Mutations in a minibinder against a mycobacterial nucleotidyltransferase

The target is a nucleotidyltransferase from Mycobacteriaceae.

Target sequence: MTLPPCDGTFAALPYRDAPYPATLNEIEAHFVDAAPESTRHRRALIMRALRLHVDIVTTLASKHGTAVRIFLDGGFITWKPKAPRDADLVVLVPPAAYPHFVQPPLFPLWTLSEVGATLGQGGGEVHAEVLRPGFGLADCYVNPDLPTSRRTWHETWSAARDLSTDNVVEGPHKGYIEVVNDHG

Starting binder sequence: GRWIRLTFKDPLGRRRTLTIPFLDDSLTNEQLVQIVEERLKEKYPDLSEQLRAYIVSVAKQVIDAQ

All structures here are predictions, and each effect comes from a computed score for the modelled interface rather than from a measurement.

The first step mutates the binder's Ala53 to Glu. The alanine lies in the second helix and rests against Phe107 of the target. The variant scores far below the starting design and is set aside. Glu53 only grazes the target's Val102 and Phe107, and the binder's Ile4 and Phe22 lose contact with the target's Leu119. A carboxylate is probably a poor neighbour for this nonpolar patch, which offers nothing to replace the water around it.

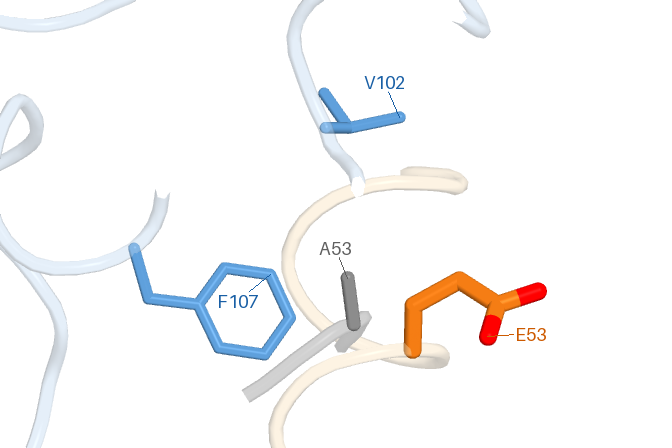
Ala53 to Glu beside the target's Val102 and Phe107, with the old side chain in gray, the new one in orange and target residues in blue. These views use one predicted model apiece and draw its polar contacts as dashes; the text goes by what most predictions agree on, which may be fewer bonds.

The next step changes Tyr54 to Gln in the same helix. The tyrosine packs against the target's Phe107, Leu112, Val115, Ala128 and Leu131, and hydrogen-bonds to the backbone of Glu129. The mutation is predicted to diminish binding and is not kept. Gln54 finds a hydrogen bond to the target's Ser113 backbone but no longer reaches Ala128, Glu129 or Leu131. The smaller, polar side chain seems to leave a hydrophobic pocket underfilled.

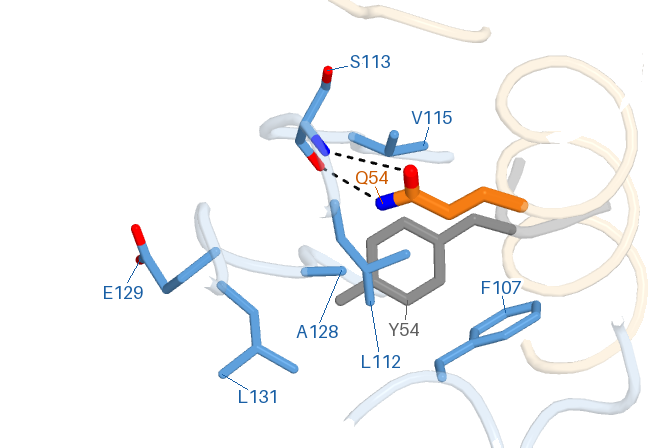
Tyr54 to Gln among the target's Phe107, Leu112, Ser113, Val115, Ala128, Glu129 and Leu131.

One helical turn earlier, the binder's Leu51 packs against the target's Leu112. Mutating Leu51 to Glu gives a variant that scores above the starting design and becomes the best design so far. Glu51 keeps the Leu112 contact and adds a hydrogen bond to the backbone of the target's Ser113. Glutamate likely suits this spot because its methylene groups can lie against the leucine while its tip accepts a bond that leucine cannot.

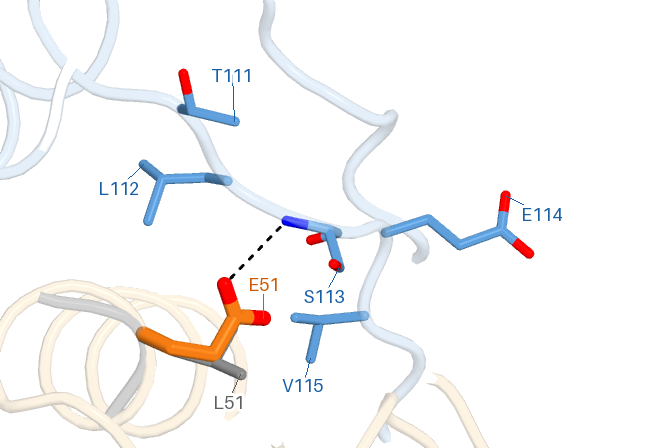
Leu51 to Glu alongside target residues Thr111 through Val115.

With Glu51 in place, the following step changes Val58 to Ile, farther along the helix, where the valine touches the target's Val115 and Val126. The result scores below the best design so far, so valine stays. Ile58 retains both contacts and reaches the target's Ala128, but the binder's Gln61 loses its contact with Val126. Although new contacts also appear elsewhere, the extra carbon may disturb a fit that is already snug.

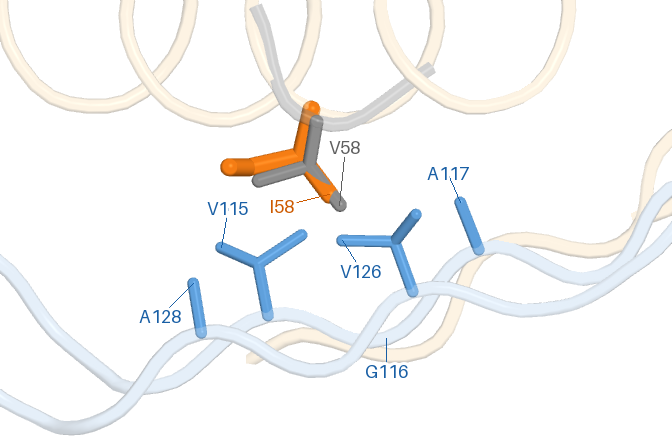
Val58 to Ile near the target's Val115, Val126 and Ala128.

Tyr54 to Gln is then tried in the design carrying Glu51, again replacing the ring that spans the target's pocket from Phe107 to Leu131 and bonds to Glu129. This time the variant scores far below the best design so far and is dropped. The prediction yields no reliable arrangement of the complex, so new contacts cannot be assigned. Evidently Glu51 does not make up for the missing ring.

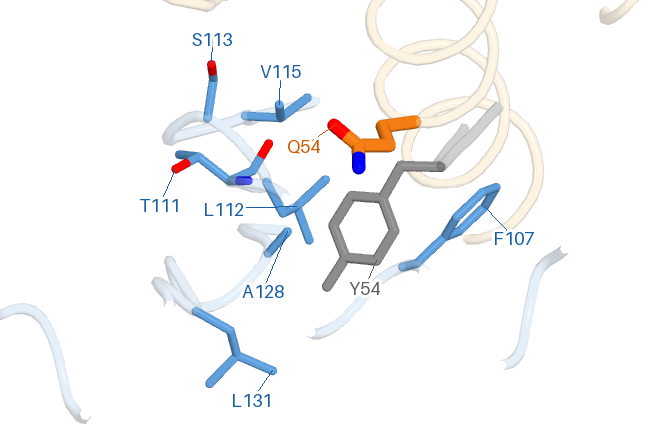
Tyr54 to Gln with the target's Phe107, Leu112, Val115, Ala128 and Leu131.

Another step mutates Gln50 to Ala, near the start of the second helix. The glutamine hydrogen-bonds to the backbones of the target's Thr111 and Val142, and packs against Leu112, Tyr141 and Val142. The change is predicted to boost binding, and Ala50 joins Glu51 in the best design so far. The alanine only brushes the target's Tyr98, Val102, Leu112 and Val142, while the binder's Gly1 gains a backbone hydrogen bond to the target's Gln121. These contacts do not readily explain the gain. Possibly burying the amide costs more than its bonds repay, or alanine steadies the helix.

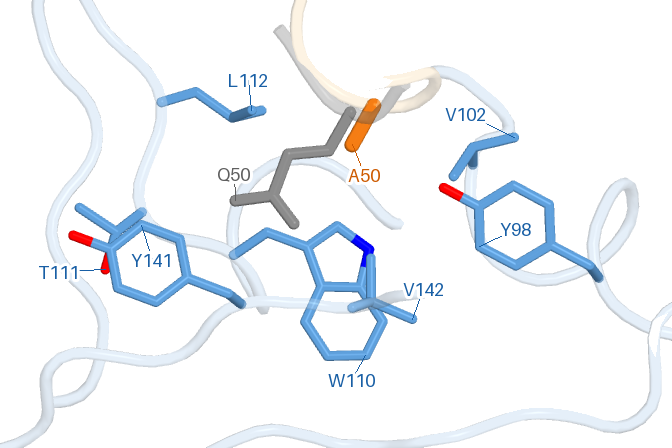
Gln50 to Ala surrounded by the target's Tyr98, Val102, Thr111, Leu112, Tyr141 and Val142.

Val58 to Ile is tried on this updated binder, where the valine still sits against the target's Val115 and Val126. Once more the mutation is predicted to diminish binding and is not kept. Ile58 again extends to the target's Ala128, and now the binder's Tyr54 loses its own contact with that residue. In both settings a neighbour gives up a contact, which suggests crowding.

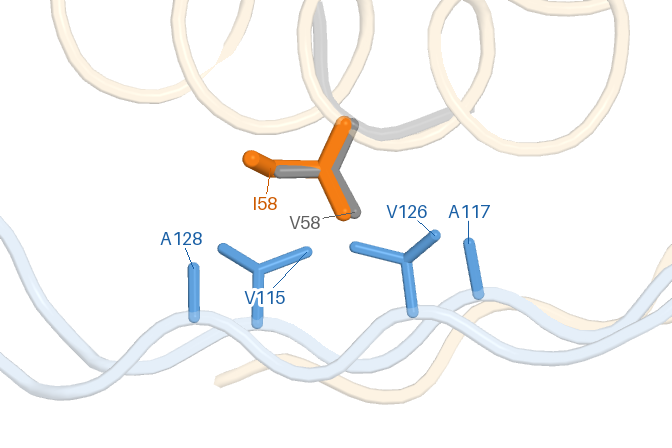
Val58 to Ile with the target's Val115, Ala117, Val126 and Ala128.

The next step combines three mutations in the helix: Ala50 to Ser, Tyr54 to Gln and Ile55 to Thr. Ala50 lightly touches the target around Tyr98 and Leu112, Tyr54 occupies the hydrophobic pocket, and Ile55 packs against the target's Val115. The combination scores far below the best design so far and is discarded. No dependable binding mode is predicted. All three changes add polarity opposite a largely nonpolar surface. Gln54 has been unfavorable alone, but the shares of Ser50 and Thr55 cannot be separated from it.

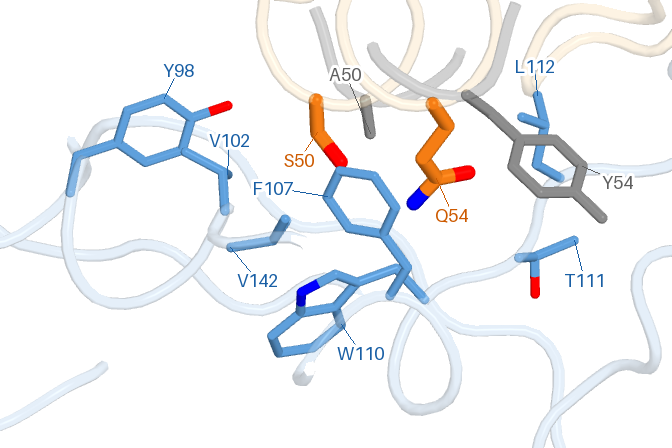
Tyr54 to Gln and Ala50 to Ser facing the target's Tyr98, Val102, Phe107, Leu112 and Val142.

In the binder's first strand, a step changes Thr7 to Arg. The threonine pairs backbone to backbone with the target's Gly116 and makes a further hydrogen bond to that residue's main chain. The variant scores about level with the best design so far, which keeps Thr7. Arg7 preserves the strand pairing, packs against Gly116, hydrogen-bonds to the target's Thr118 and forms a salt bridge with its Glu125. Such pairings often yield little when exposed, because water competes for them and a long side chain must give up mobility.

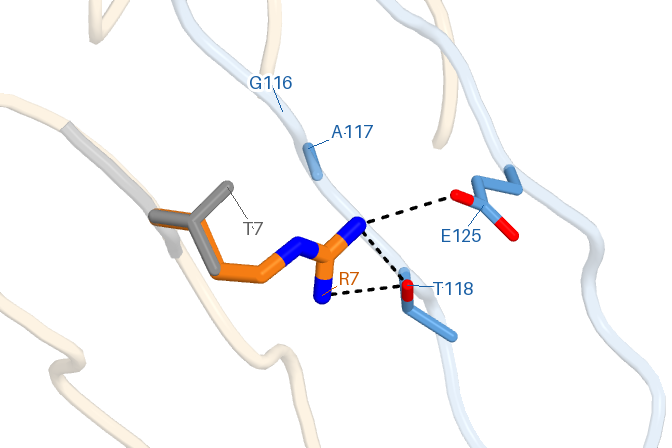
Thr7 to Arg across from the target's Gly116, Thr118 and Glu125.

Three mutations then come together: Phe8 to Ile in the first strand, and Tyr54 to Trp and Gln61 to Arg in the second helix. Phe8 makes only slight contact with the target's Glu114, Tyr54 sits in its pocket bonded to the target's Glu129, and Gln61 lies against the target's Val126. The set is predicted to boost binding, and all three enter the best design so far. Trp54 keeps the tyrosine's five packing partners and bonds to the backbone of Ser113 instead of Glu129. Ile8 remains marginal, and Arg61 still touches Val126. Nearby, the binder's Lys9 gains a backbone pairing with Glu114, and its Pro11 engages the target's Thr111 and Arg132, while Thr7 loses its extra bond to Gly116. A fuller pocket and longer strand pairing are plausible reasons, but no single mutation can be credited.

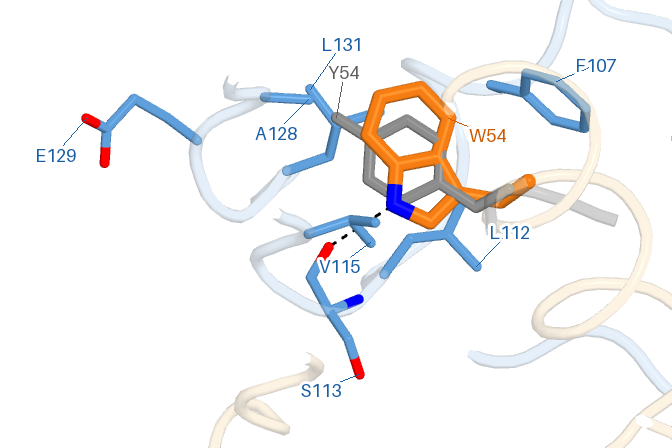
Tyr54 to Trp among the target's Phe107, Leu112, Ser113, Val115, Ala128, Glu129 and Leu131.

The step after this mutates Pro11 to Ala, in the loop following the first strand. The proline packs against the target's Thr111, and its backbone hydrogen-bonds to Arg132. Predicted binding is essentially unchanged, and proline is retained. Ala11 keeps the backbone bond and loses the Thr111 contact, so that packing appears to contribute little.

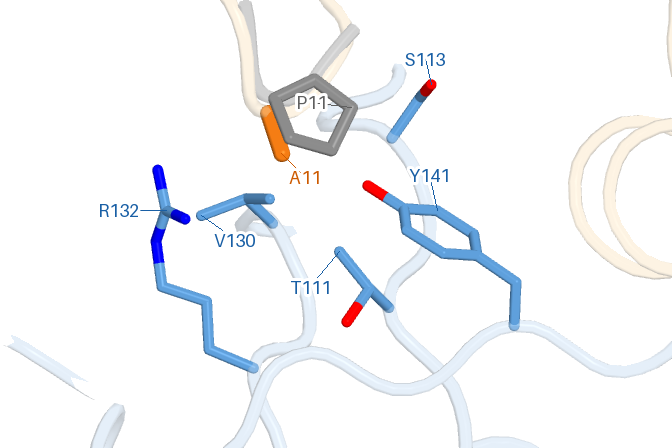
Pro11 to Ala near the target's Thr111 and Arg132.

Back in the helix, Ser57 touches the target's Phe107. Mutating Ser57 to Asp produces a design that scores about the same as the best design so far, and it is not adopted. Asp57 contacts both Pro104 and Phe107 of the target. Unlike position 53, this site tolerates an acid, perhaps because the charge can stay in water at the edge of the patch.

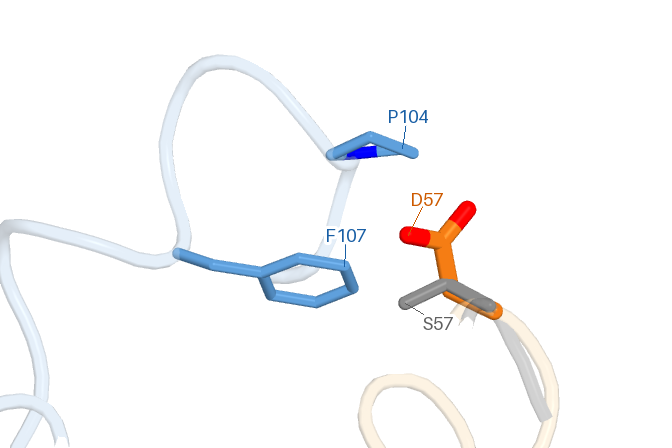
Ser57 to Asp beside the target's Pro104 and Phe107.

A further step changes Pro11 to Ile, replacing the loop residue that meets the target's Thr111 and Arg132. The variant scores neither clearly above nor below the best design so far, so Pro11 remains. Ile11 packs against both residues but lacks the backbone hydrogen bond. Together with the alanine result, this suggests that neither the bond nor the packing is decisive by itself.

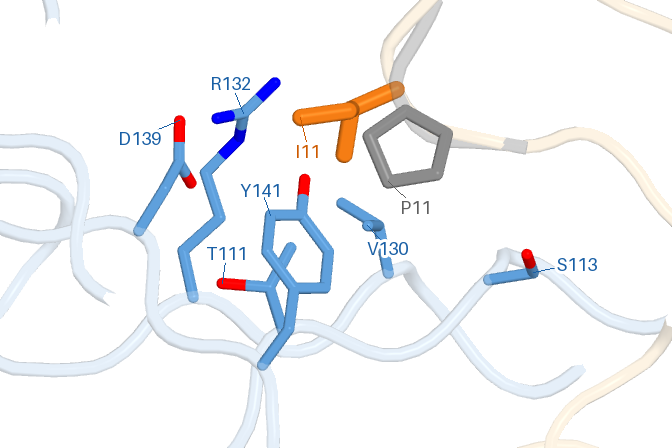
Pro11 to Ile with the target's Thr111, Val130, Arg132 and Tyr141.

The next step mutates Glu51 to Leu, restoring the original helix residue. By now the glutamate packs against the target's Leu112 and Ser113, and hydrogen-bonds to both the backbone and the side chain of Ser113. The reversal is predicted to diminish binding, and Glu51 stays. Leu51 touches only Leu112, while the binder's Pro11 loses its contacts and its Val62 parts from the target's Ala117. Exchanges in both directions thus favor glutamate, probably for its bonding to Ser113.

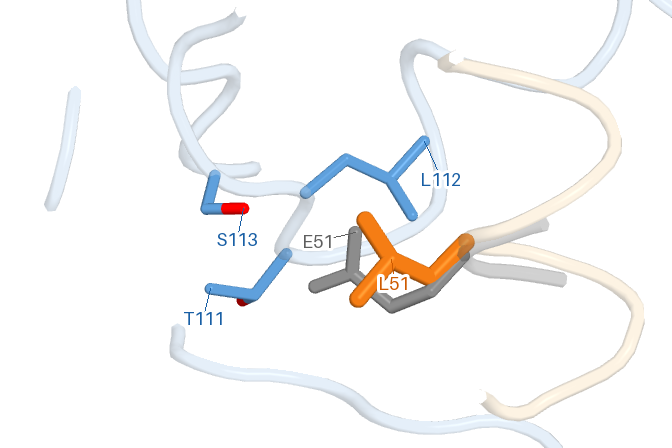
Glu51 to Leu next to the target's Thr111, Leu112 and Ser113.

In the loop leading into the second helix, a step changes Ser48 to Thr. The serine scarcely reaches the target's Asn143. The two versions score much alike, and serine is kept. Thr48 makes faint contact with the target's Tyr98 and Asn143, the binder's Glu49 and Ala50 now pack against the target's Val102, and Pro11 loses its bond to Arg132. An added methyl group seems to matter little at so peripheral a site.

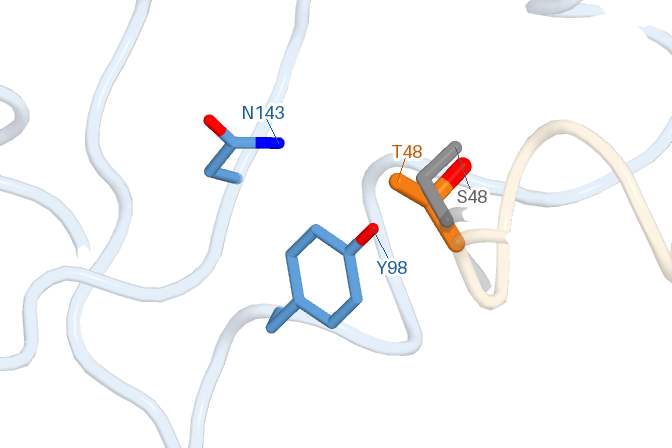
Ser48 to Thr near the target's Tyr98 and Asn143.

Another step combines Ile4 to Phe and Thr7 to Tyr in the first strand with Ala59 to Val in the second helix. Ile4 packs against the target's Leu119, Thr7 pairs with its Gly116, and Ala59 just reaches its Ala117. This variant scores far below the best design so far and is not carried forward. The prediction cannot place it on the target with confidence. Each replacement is bulkier and might disturb the strand pairing or the binder's own packing, but the responsible change is unknown.

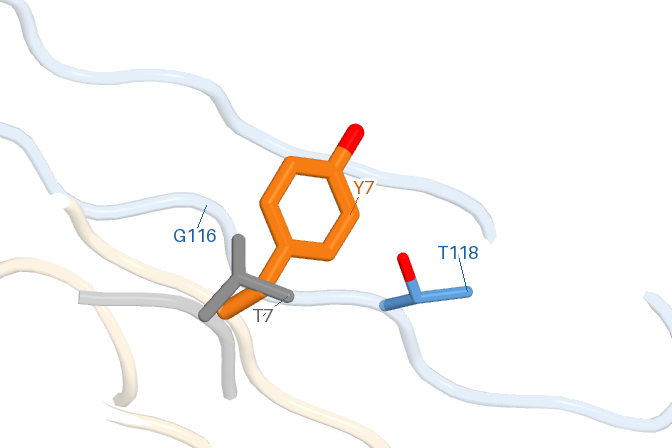
Thr7 to Tyr beside the target's Gly116 and Thr118, with the variant laid onto the earlier design's pose.

The best design overall carries Phe8 to Ile, Gln50 to Ala, Leu51 to Glu, Tyr54 to Trp and Gln61 to Arg. It scores far above the starting design, and its interface is predicted with confidence.

Final binder sequence: GRWIRLTIKDPLGRRRTLTIPFLDDSLTNEQLVQIVEERLKEKYPDLSEAERAWIVSVAKRVIDAQ

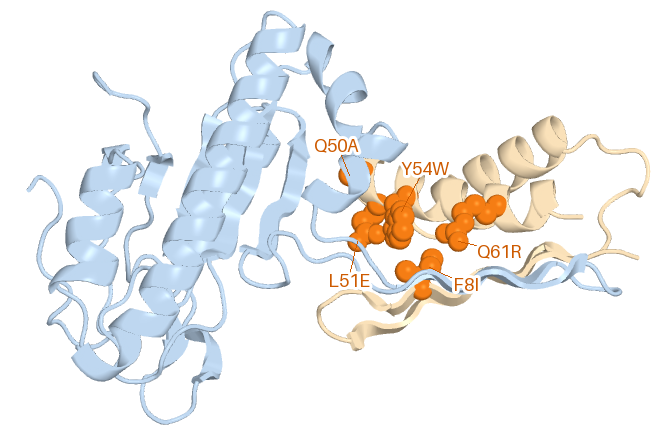
The whole final complex, with the target in pale blue, the binder in pale orange and the side chains that differ from the start as orange spheres.

For this target, the predictions favor a binder that pairs a strand with the stretch from Glu114 to Gly120 and lays a helix over the adjoining hydrophobic surface. Binder positions 3, 5, 7 and 9 supply the backbone pairing, while Ile4, Leu6, Ile55 and Val62 cover the target's Val115, Ala117, Leu119 and Val126. Position 54 needs a large aromatic side chain for the pocket formed by the target's Phe107, Leu112, Val115, Ala128 and Leu131. Tyrosine serves, and tryptophan is present in the best design, though never tested alone. Position 51 favors glutamate, which can bond to the target's Ser113, and the helix does best with alanine at 50 and 53 and valine at 58.

Positions 11, 48 and 57 tolerate the substitutions tried, and a salt bridge from position 7 brings no predicted gain. The changes to avoid are glutamate at 53, glutamine at 54, isoleucine at 58, and added bulk at 4, 7 and 59 together.